Engineer: The target is the HTH-type transcriptional repressor AllR from Alteromonadales, possibly a single domain of it.
Target sequence: MTNPLKRIQSVERAFSLLEAIAQLGGSARLNQLVEYCELNKTTAHGLLNTLVNLGYAERSETHYTLGARLTTLSEPINFQHQQIRVRFQSI
Starting nanobody, numbered straight along the chain: EVKLVESGGGLVQPGGSLRLSCAASGSISSLDLMGWYRQTPGKQRDLVADILTDGNTNYGDSVKGRFTISRDNTKNTVYLQMNSLKPEDTAVYYCYGSDENDNDYWGQGTQVTVSS

Predicted structure:
Amino acid sequence: MTNPLKRIQSVERAFSLLEAIAQLGGSARLNQLVEYCELNKTTAHGLLNTLVNLGYAERSETHYTLGARLTTLSEPINFQHQQIRVRFQSI
Amino acid sequence: EVKLVESGGGLVQPGGSLRLSCAASGSISSLDLMGWYRQTPGKQRDLVADILTDGNTNYGDSVKGRFTISRDNTKNTVYLQMNSLKPEDTAVYYCYGSDENDNDYWGQGTQVTVSS
């Protein structure tokens, strides 16, 4: 049995928070995210604030939403999808 | 029920300082998140700063480096030290708290006006 792959928790937790926002309908409160991700509240608060600073999350009053930087990050994928859609629509 | 009472607002010159206080009273079980929001007419309330019981803080981008949030857990009081004030900081400032059951509590608001 080889050693298990070493995983960096803060990376996993940050992406889990982004995925949780999406799964909770695109907008979620700190306590919802804490419960959904099963994270310590201080950890979730700090990671969410970092995600906001980076633009991957945004604050709207007491809720966290997905940030506009995710759209920019996904543009190469969206280009591939548009090429697929144009191919299918032309038939 | 929890009641939040703000104090310390007022009129100040640009570059000046103010300190806001907000005391929580009533049947407090736990306000593990406390903070300050501000609102100008016709806009949503914007986060200014918040702070957890353990002292972990967050700040809105426009106030970082100028404002400092702190709390005294024995008095259930949150403070906002506002330095280097600018006219764009003019707003009604609301104390905010939430408990572990996701209940929100809002103060009545205190006016801060930064004007020559």
The structures here are modelled, and the outcomes are computed too: no measured affinity stands behind any statement about binding.

The first mutant is N58T/D102E, with one swap in CDR2 and one in CDR3. How does it compare with the starting design?

Analyst: It is predicted to weaken binding greatly, so the starting design remains the current lead. Binder Asn58 packs against target Asn49 and hydrogen-bonds to it; Thr58 keeps the packing but moves its hydrogen bond to target His45. Binder Asp102 has a salt bridge to target Arg29 and a hydrogen bond to target Asn31. Glu102 still lies against both residues, but the salt bridge is gone, leaving a backbone hydrogen bond to Arg29. The longer acid probably fits this spot less well, though the two swaps can't be separated.

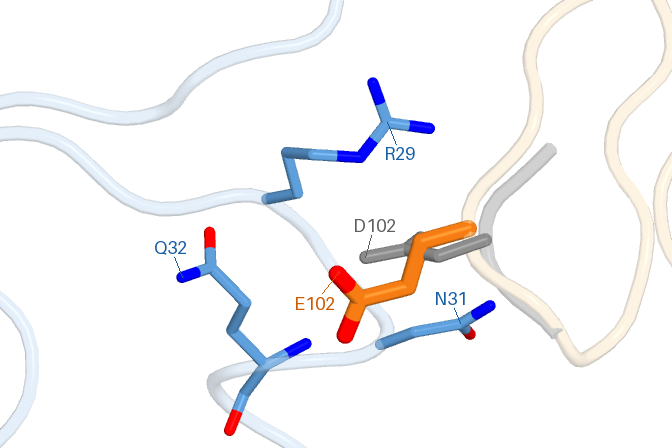
D102E in close-up, with the old side chain gray, the new one orange and target residues Arg29, Asn31 and Gln32 blue. The close-ups each come from a single predicted structure, whose polar contacts are dashed; only those that persist from model to model count as bonds in the text.

Engineer: Next is L33N/N58E, which pairs a CDR1 swap with another change at CDR2 position 58. What happens?

Analyst: This mutant is computed to be strongly unfavorable, and the current lead stays. Binder Leu33 only grazes target Leu30 and His45, while Asn58 holds target Asn49. In the mutant neither new side chain is placed with confidence, so there are no new contacts to interpret. One plausible factor is that polar Asn33 suits the neighborhood of greasy Leu30 less than leucine does, but Glu58 could be just as responsible.

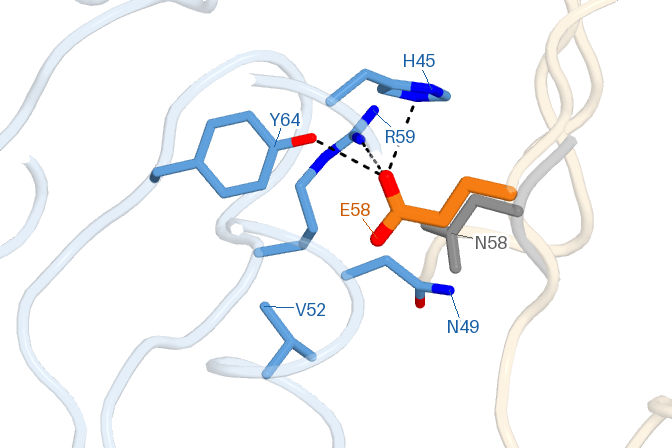
N58E in close-up, with target residues His45, Asn49, Val52, Arg59 and Tyr64.

Engineer: What about Y96D/D102T, both in CDR3?

Analyst: A large loss of predicted binding, and nothing is carried forward. Binder Tyr96 rests on target Thr62, and Asp102 pairs with target Arg29 while also bonding to Asn31. Neither replacement is modelled in a reliable position. Threonine has no charge to offer Arg29, which likely hurts, but the share owed to Asp96 is unknown.

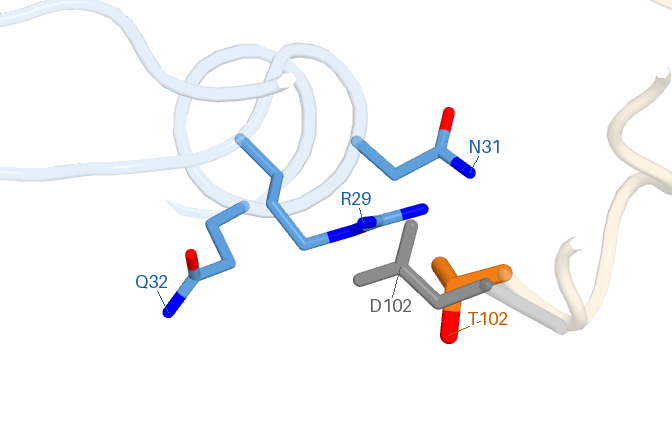
D102T in close-up, the mutant laid onto the earlier design's pose, with target residues Arg29, Asn31 and Gln32.

Engineer: N56S is a single swap in CDR2. Does the shorter polar side chain matter?

Analyst: Hardly: predicted binding is about the same, and the current lead is kept. Binder Asn56 packs on target Thr42 and hydrogen-bonds to target His45. Ser56 retains the hydrogen bond but gives up the packing. The retained bond may be why so little changes.

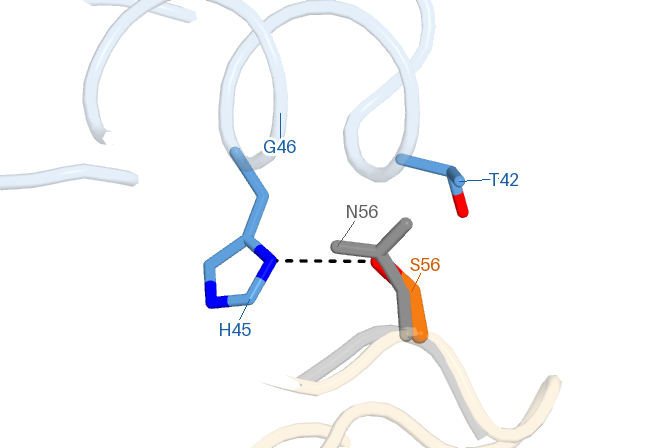
N56S in close-up, with target residues Thr42, His45 and Gly46.

Engineer: N58V returns to position 58, this time alone, and replaces a polar side chain with a greasy one. How does it do?

Analyst: It is predicted to strengthen binding, and it becomes the current lead. Binder Asn58 had both packing and a hydrogen bond on target Asn49. Val58 can't make that side-chain bond, but it packs on target His45 as well as Asn49. The wider nonpolar contact presumably more than repays the lost bond, and because the swap stands alone, the predicted gain belongs to it.

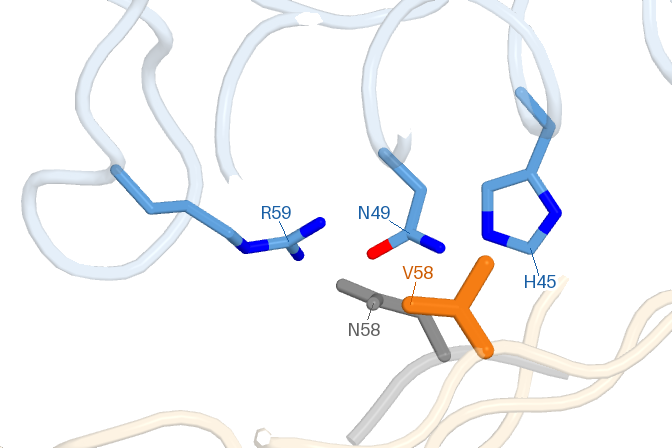
N58V in close-up, with target residues His45, Asn49 and Arg59.

Engineer: With Val58 in place, the next mutant is L33M/L52P, in CDR1 and CDR2. What is its outcome?

Analyst: It is computed to be highly unfavorable, so the Val58 design stays in front. Met33 actually gains packing on target Lys41 and His45, where Leu33 made only slight contact. Binder Leu52, however, packs across target Lys41, Thr42 and His45, and Pro52 keeps just a light touch on the last two. Nearby, binder Asn56 loses its contacts with Thr42 and His45. Proline's smaller, rigid side chain is a likely cause, though Met33 isn't cleared.

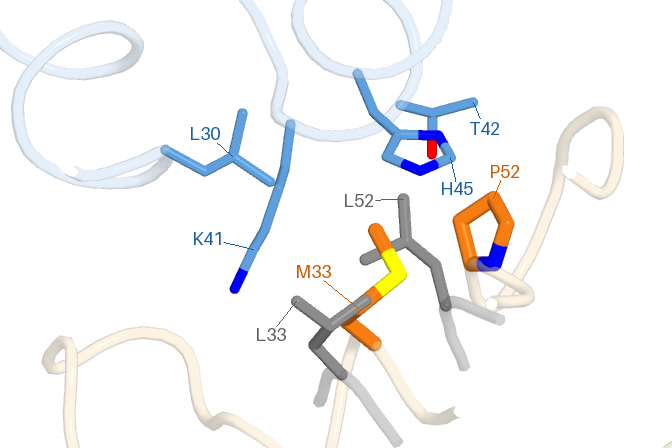
L52P and L33M in close-up, with target residues Leu30, Lys41, Thr42 and His45.

Engineer: L33I/N56H tries another residue at 33 and an aromatic ring at 56. Better or worse?

Analyst: Better: the pair is predicted to strengthen binding, and both swaps enter the current lead. Ile33 still makes only marginal contact, now with target Leu30 alone. At position 56, the hydrogen bond to target His45 and the packing on Thr42 both survive, and His56 adds packing on His45. That extra aromatic surface may account for the gain, but Ile33 came along with it, so the credit stays shared.

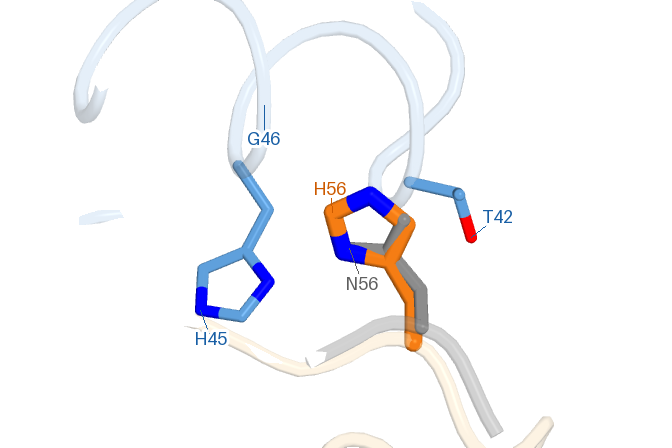
N56H in close-up, with target residues Thr42, His45 and Gly46.

Engineer: D104T is a lone swap near the end of CDR3. What does it do?

Analyst: It is predicted to weaken binding by a wide margin, and the current lead is unchanged. Binder Asp104 forms a salt bridge with target Arg29; Thr104 merely brushes target Thr62. The framework contacts suffer too, as binder Tyr37 loses its hold on target Glu61 and Arg45 no longer packs there. A new backbone hydrogen bond from binder Glu100 to target Asn31 doesn't make up for this. Losing the negative charge facing Arg29 is the probable root.

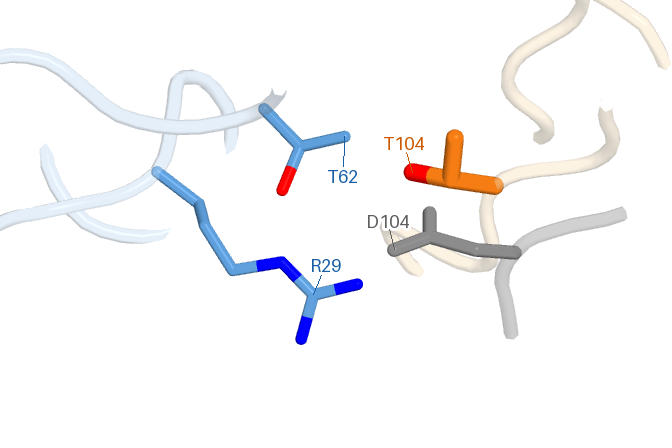
D104T in close-up, with target residues Arg29 and Thr62.

Engineer: And L52E, which puts an acid at CDR2 position 52, close to target Lys41?

Analyst: The swap is computed to be very unfavorable, and Leu52 stays. Leucine packs on target Lys41, Thr42 and His45. Glu52 packs on the first two and hydrogen-bonds to Thr42 and to the backbone of both, yet the whole binder settles in a different pose. An acid near a lysine sounds attractive, but no salt bridge appears, and a charged side chain is probably a poor stand-in for leucine's greasy contact.

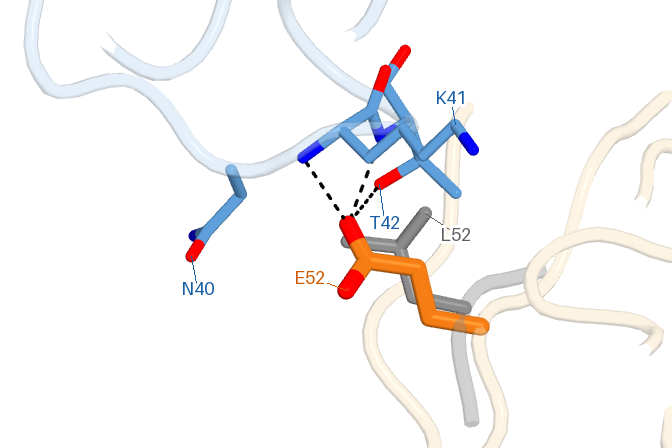
L52E in close-up, the old binder laid onto the new pose, with target residues Asn40, Lys41 and Thr42.

Engineer: I33V/D50E makes two conservative changes, one in CDR1 and one in CDR2. Does the current lead tolerate them?

Analyst: Not well: the mutant is predicted to weaken binding, plainly though not drastically, and it is dropped. Val33 touches target Leu30 and Lys41 only lightly, much as Ile33 touches Leu30. Glu50 keeps both of Asp50's interactions, the hydrogen bond to target His45 and the salt bridge to target Arg59. The listed contacts therefore don't explain the loss, and they can't say which swap causes it.

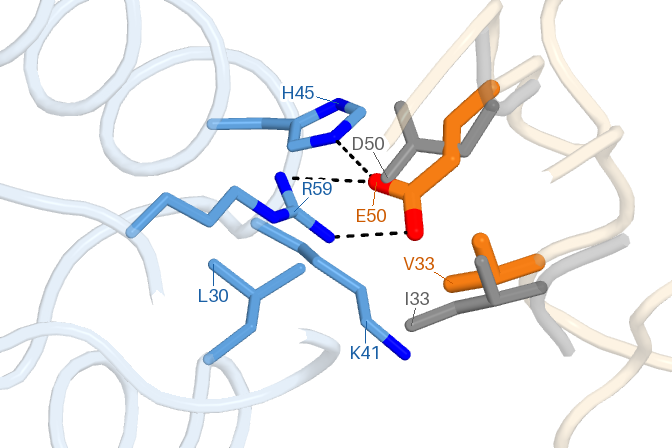
D50E and I33V in close-up, with target residues Leu30, Lys41, His45 and Arg59.

Engineer: L52P/D54S combines proline at 52 with a smaller polar residue at 54, both in CDR2. What is the result?

Analyst: Predicted binding falls heavily, and the current lead holds. Pro52 packs on target His45 but loses Lys41 and Thr42. Ser54 just grazes Thr42, where Asp54 made a hydrogen bond. Binder His56 also lets go of both Thr42 and His45. Some new packing appears, from binder Asp32 and Ile33 on Lys41 and from Asp50 on His45, without rescuing the mutant. Proline again probably covers too little surface here, but Ser54 may contribute.

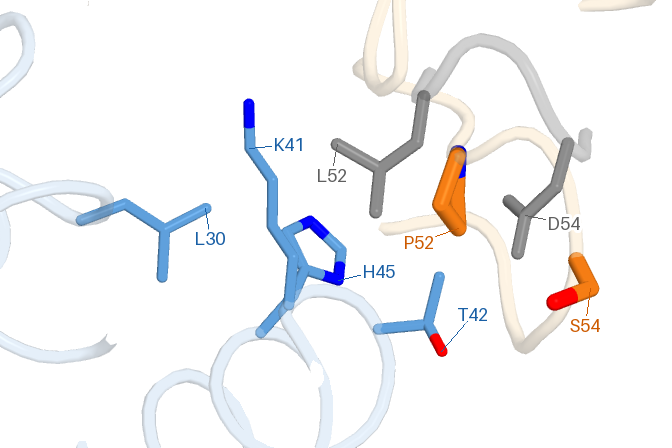
L52P and D54S in close-up, with target residues Leu30, Lys41, Thr42 and His45.

Engineer: T57D/Y96Q changes the end of CDR2 and the start of CDR3. How does this one fare?

Analyst: It is computed to be favorable, and both swaps join the current lead. Asp57 barely contacts target His45, as Thr57 did, and Gln96 packs on target Thr62, as Tyr96 did. The differences lie elsewhere: binder Ser98 and the backbone of Asp102 gain hydrogen bonds to target Arg29, and Ile33 now packs on Leu30, while Trp106 stops packing on Thr62. Those added bonds to Arg29 may help, but nothing shows which swap brings them.

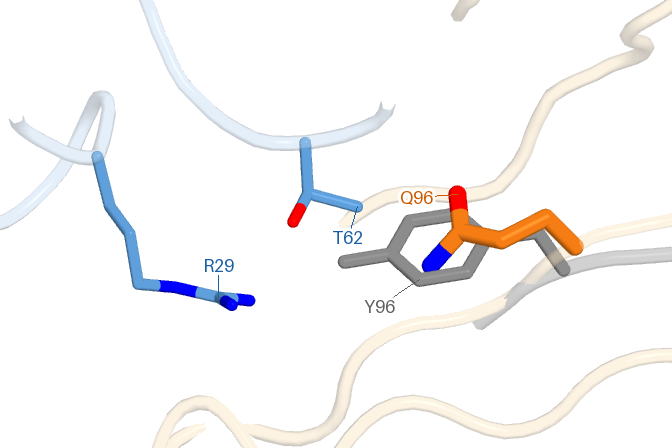
Y96Q in close-up, with target residues Arg29 and Thr62.

Engineer: H56L/D102E removes the histidine in CDR2 and tries glutamate at 102 again. What follows?

Analyst: The mutant is predicted to weaken binding severely, so His56 and Asp102 remain. Leu56 still packs on target Thr42 but loses both the packing and the hydrogen bond on His45. Glu102 keeps its backbone hydrogen bond to target Arg29 and reaches the backbone of Gln32, yet the salt bridge to Arg29 disappears, as it did with the earlier D102E. Losing that charge pairing is a reasonable suspect, alongside the loss at His45.

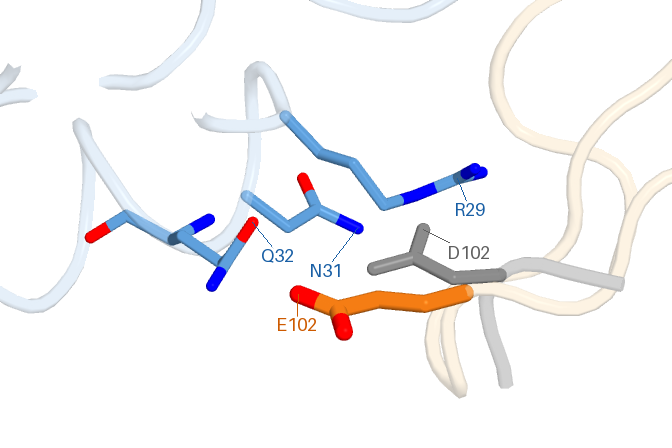
D102E in close-up, with target residues Arg29, Asn31 and Gln32.

Engineer: D54I/Y59I places two greasy residues in CDR2. Where does it land?

Analyst: Level with the current lead in predicted binding, so it isn't adopted. Binder Asp54 loses its hydrogen bond to target Thr42, and Ile54 only skims that residue. Position 59 loses a backbone hydrogen bond to target Asn49, and Asp102 loses its backbone bond to Arg29. The contacts alone would suggest a decline, so they don't explain why the outcome holds steady.

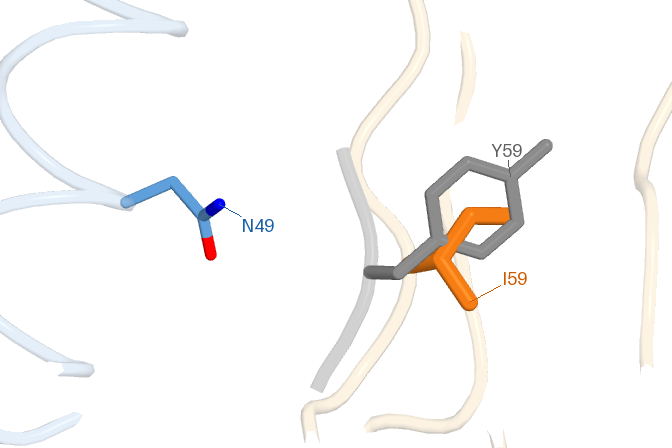
Y59I in close-up, with target residue Asn49.

Engineer: V58I is a single swap that enlarges the greasy side chain at 58. Any change?

Analyst: No real change in predicted binding, and Val58 stays. Ile58 packs on target His45 and Asn49 just as valine does, although Asp102's backbone hydrogen bond to Arg29 is lost. The added bulk seems to find nothing new to touch.

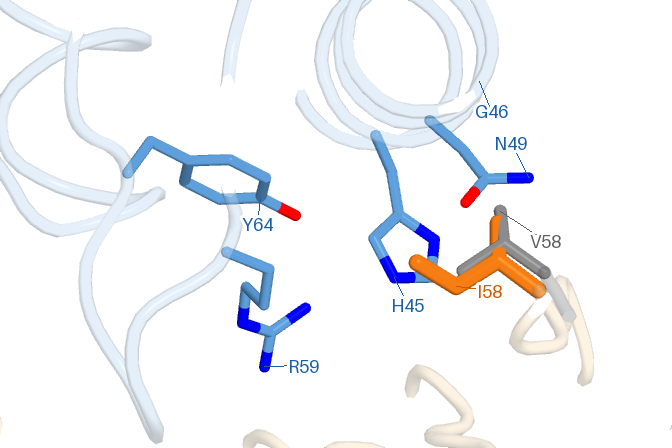
V58I in close-up, with target residues His45, Gly46, Asn49, Arg59 and Tyr64.

Engineer: L52V trims the leucine at CDR2 position 52. Is the smaller side chain enough?

Analyst: It is computed to be unfavorable, a plain loss, and the current lead keeps Leu52. Val52 still packs on target Lys41 and His45 but no longer on Thr42, and the backbone bond from Asp102 to Arg29 goes as well. Valine is greasy but smaller, which probably leaves part of the surface uncovered.

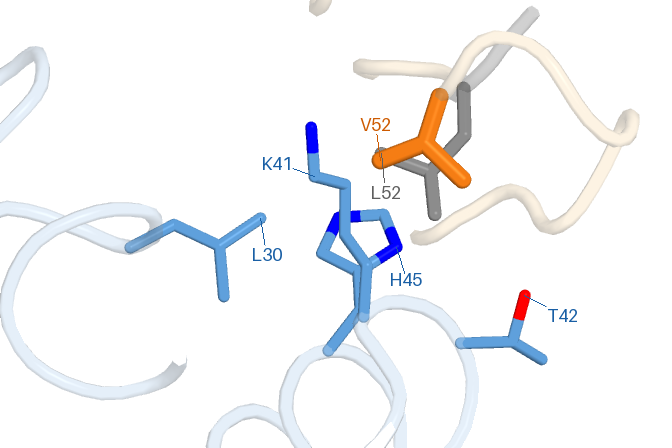
L52V in close-up, with target residues Leu30, Lys41, Thr42 and His45.

Engineer: Which design is best overall?

Analyst: The current lead is the best of all, carrying L33I/N56H/T57D/N58V/Y96Q. Its binding is predicted to be far stronger than that of the starting design.
Final nanobody: EVKLVESGGGLVQPGGSLRLSCAASGSISSLDIMGWYRQTPGKQRDLVADILTDGHDVYGDSVKGRFTISRDNTKNTVYLQMNSLKPEDTAVYYCQGSDENDNDYWGQGTQVTVSS

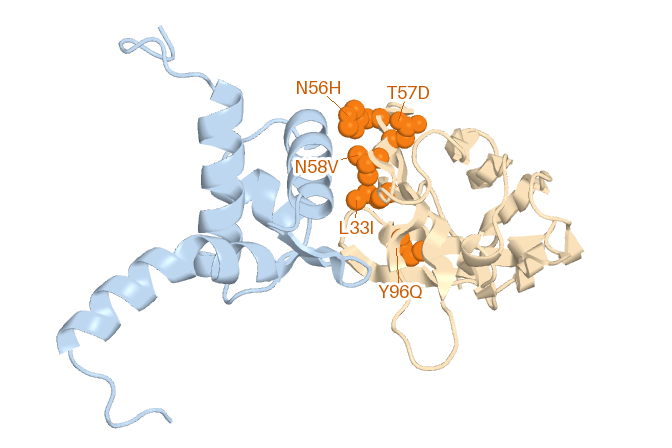
The whole final complex, target pale blue and binder pale orange, with the side chains that differ from the start as orange spheres.

Engineer: So what does this target want from a binder?

Analyst: The predictions favor acids in CDR3 facing target Arg29. Asp104 is the clearer case, since losing it alone is costly; at 102, glutamate and threonine both accompany large losses, but always beside another swap.

In CDR2, they favor leucine at 52, against target Lys41, Thr42 and His45. Valine and glutamate each fail there alone, and proline fails in both pairings. Position 58 favors a compact greasy side chain on His45 and Asn49, with valine and isoleucine about equal. At 56, histidine looks best, though it arrived with Ile33; serine matched the original asparagine.

Other positions are less settled. Asp50 pairs with target Arg59 and is best left alone, although glutamate was tried only beside I33V. Asp54 appears replaceable, at least alongside Y59I. Gln96 is acceptable on Thr62, but its own share of the gain is unknown. Framework Tyr37 and Arg45 engage target Glu61 and were never changed, so keeping them is the cautious choice.

What to avoid, on these predictions, is removing negative charge near Arg29, or putting proline or charge where Leu52 sits.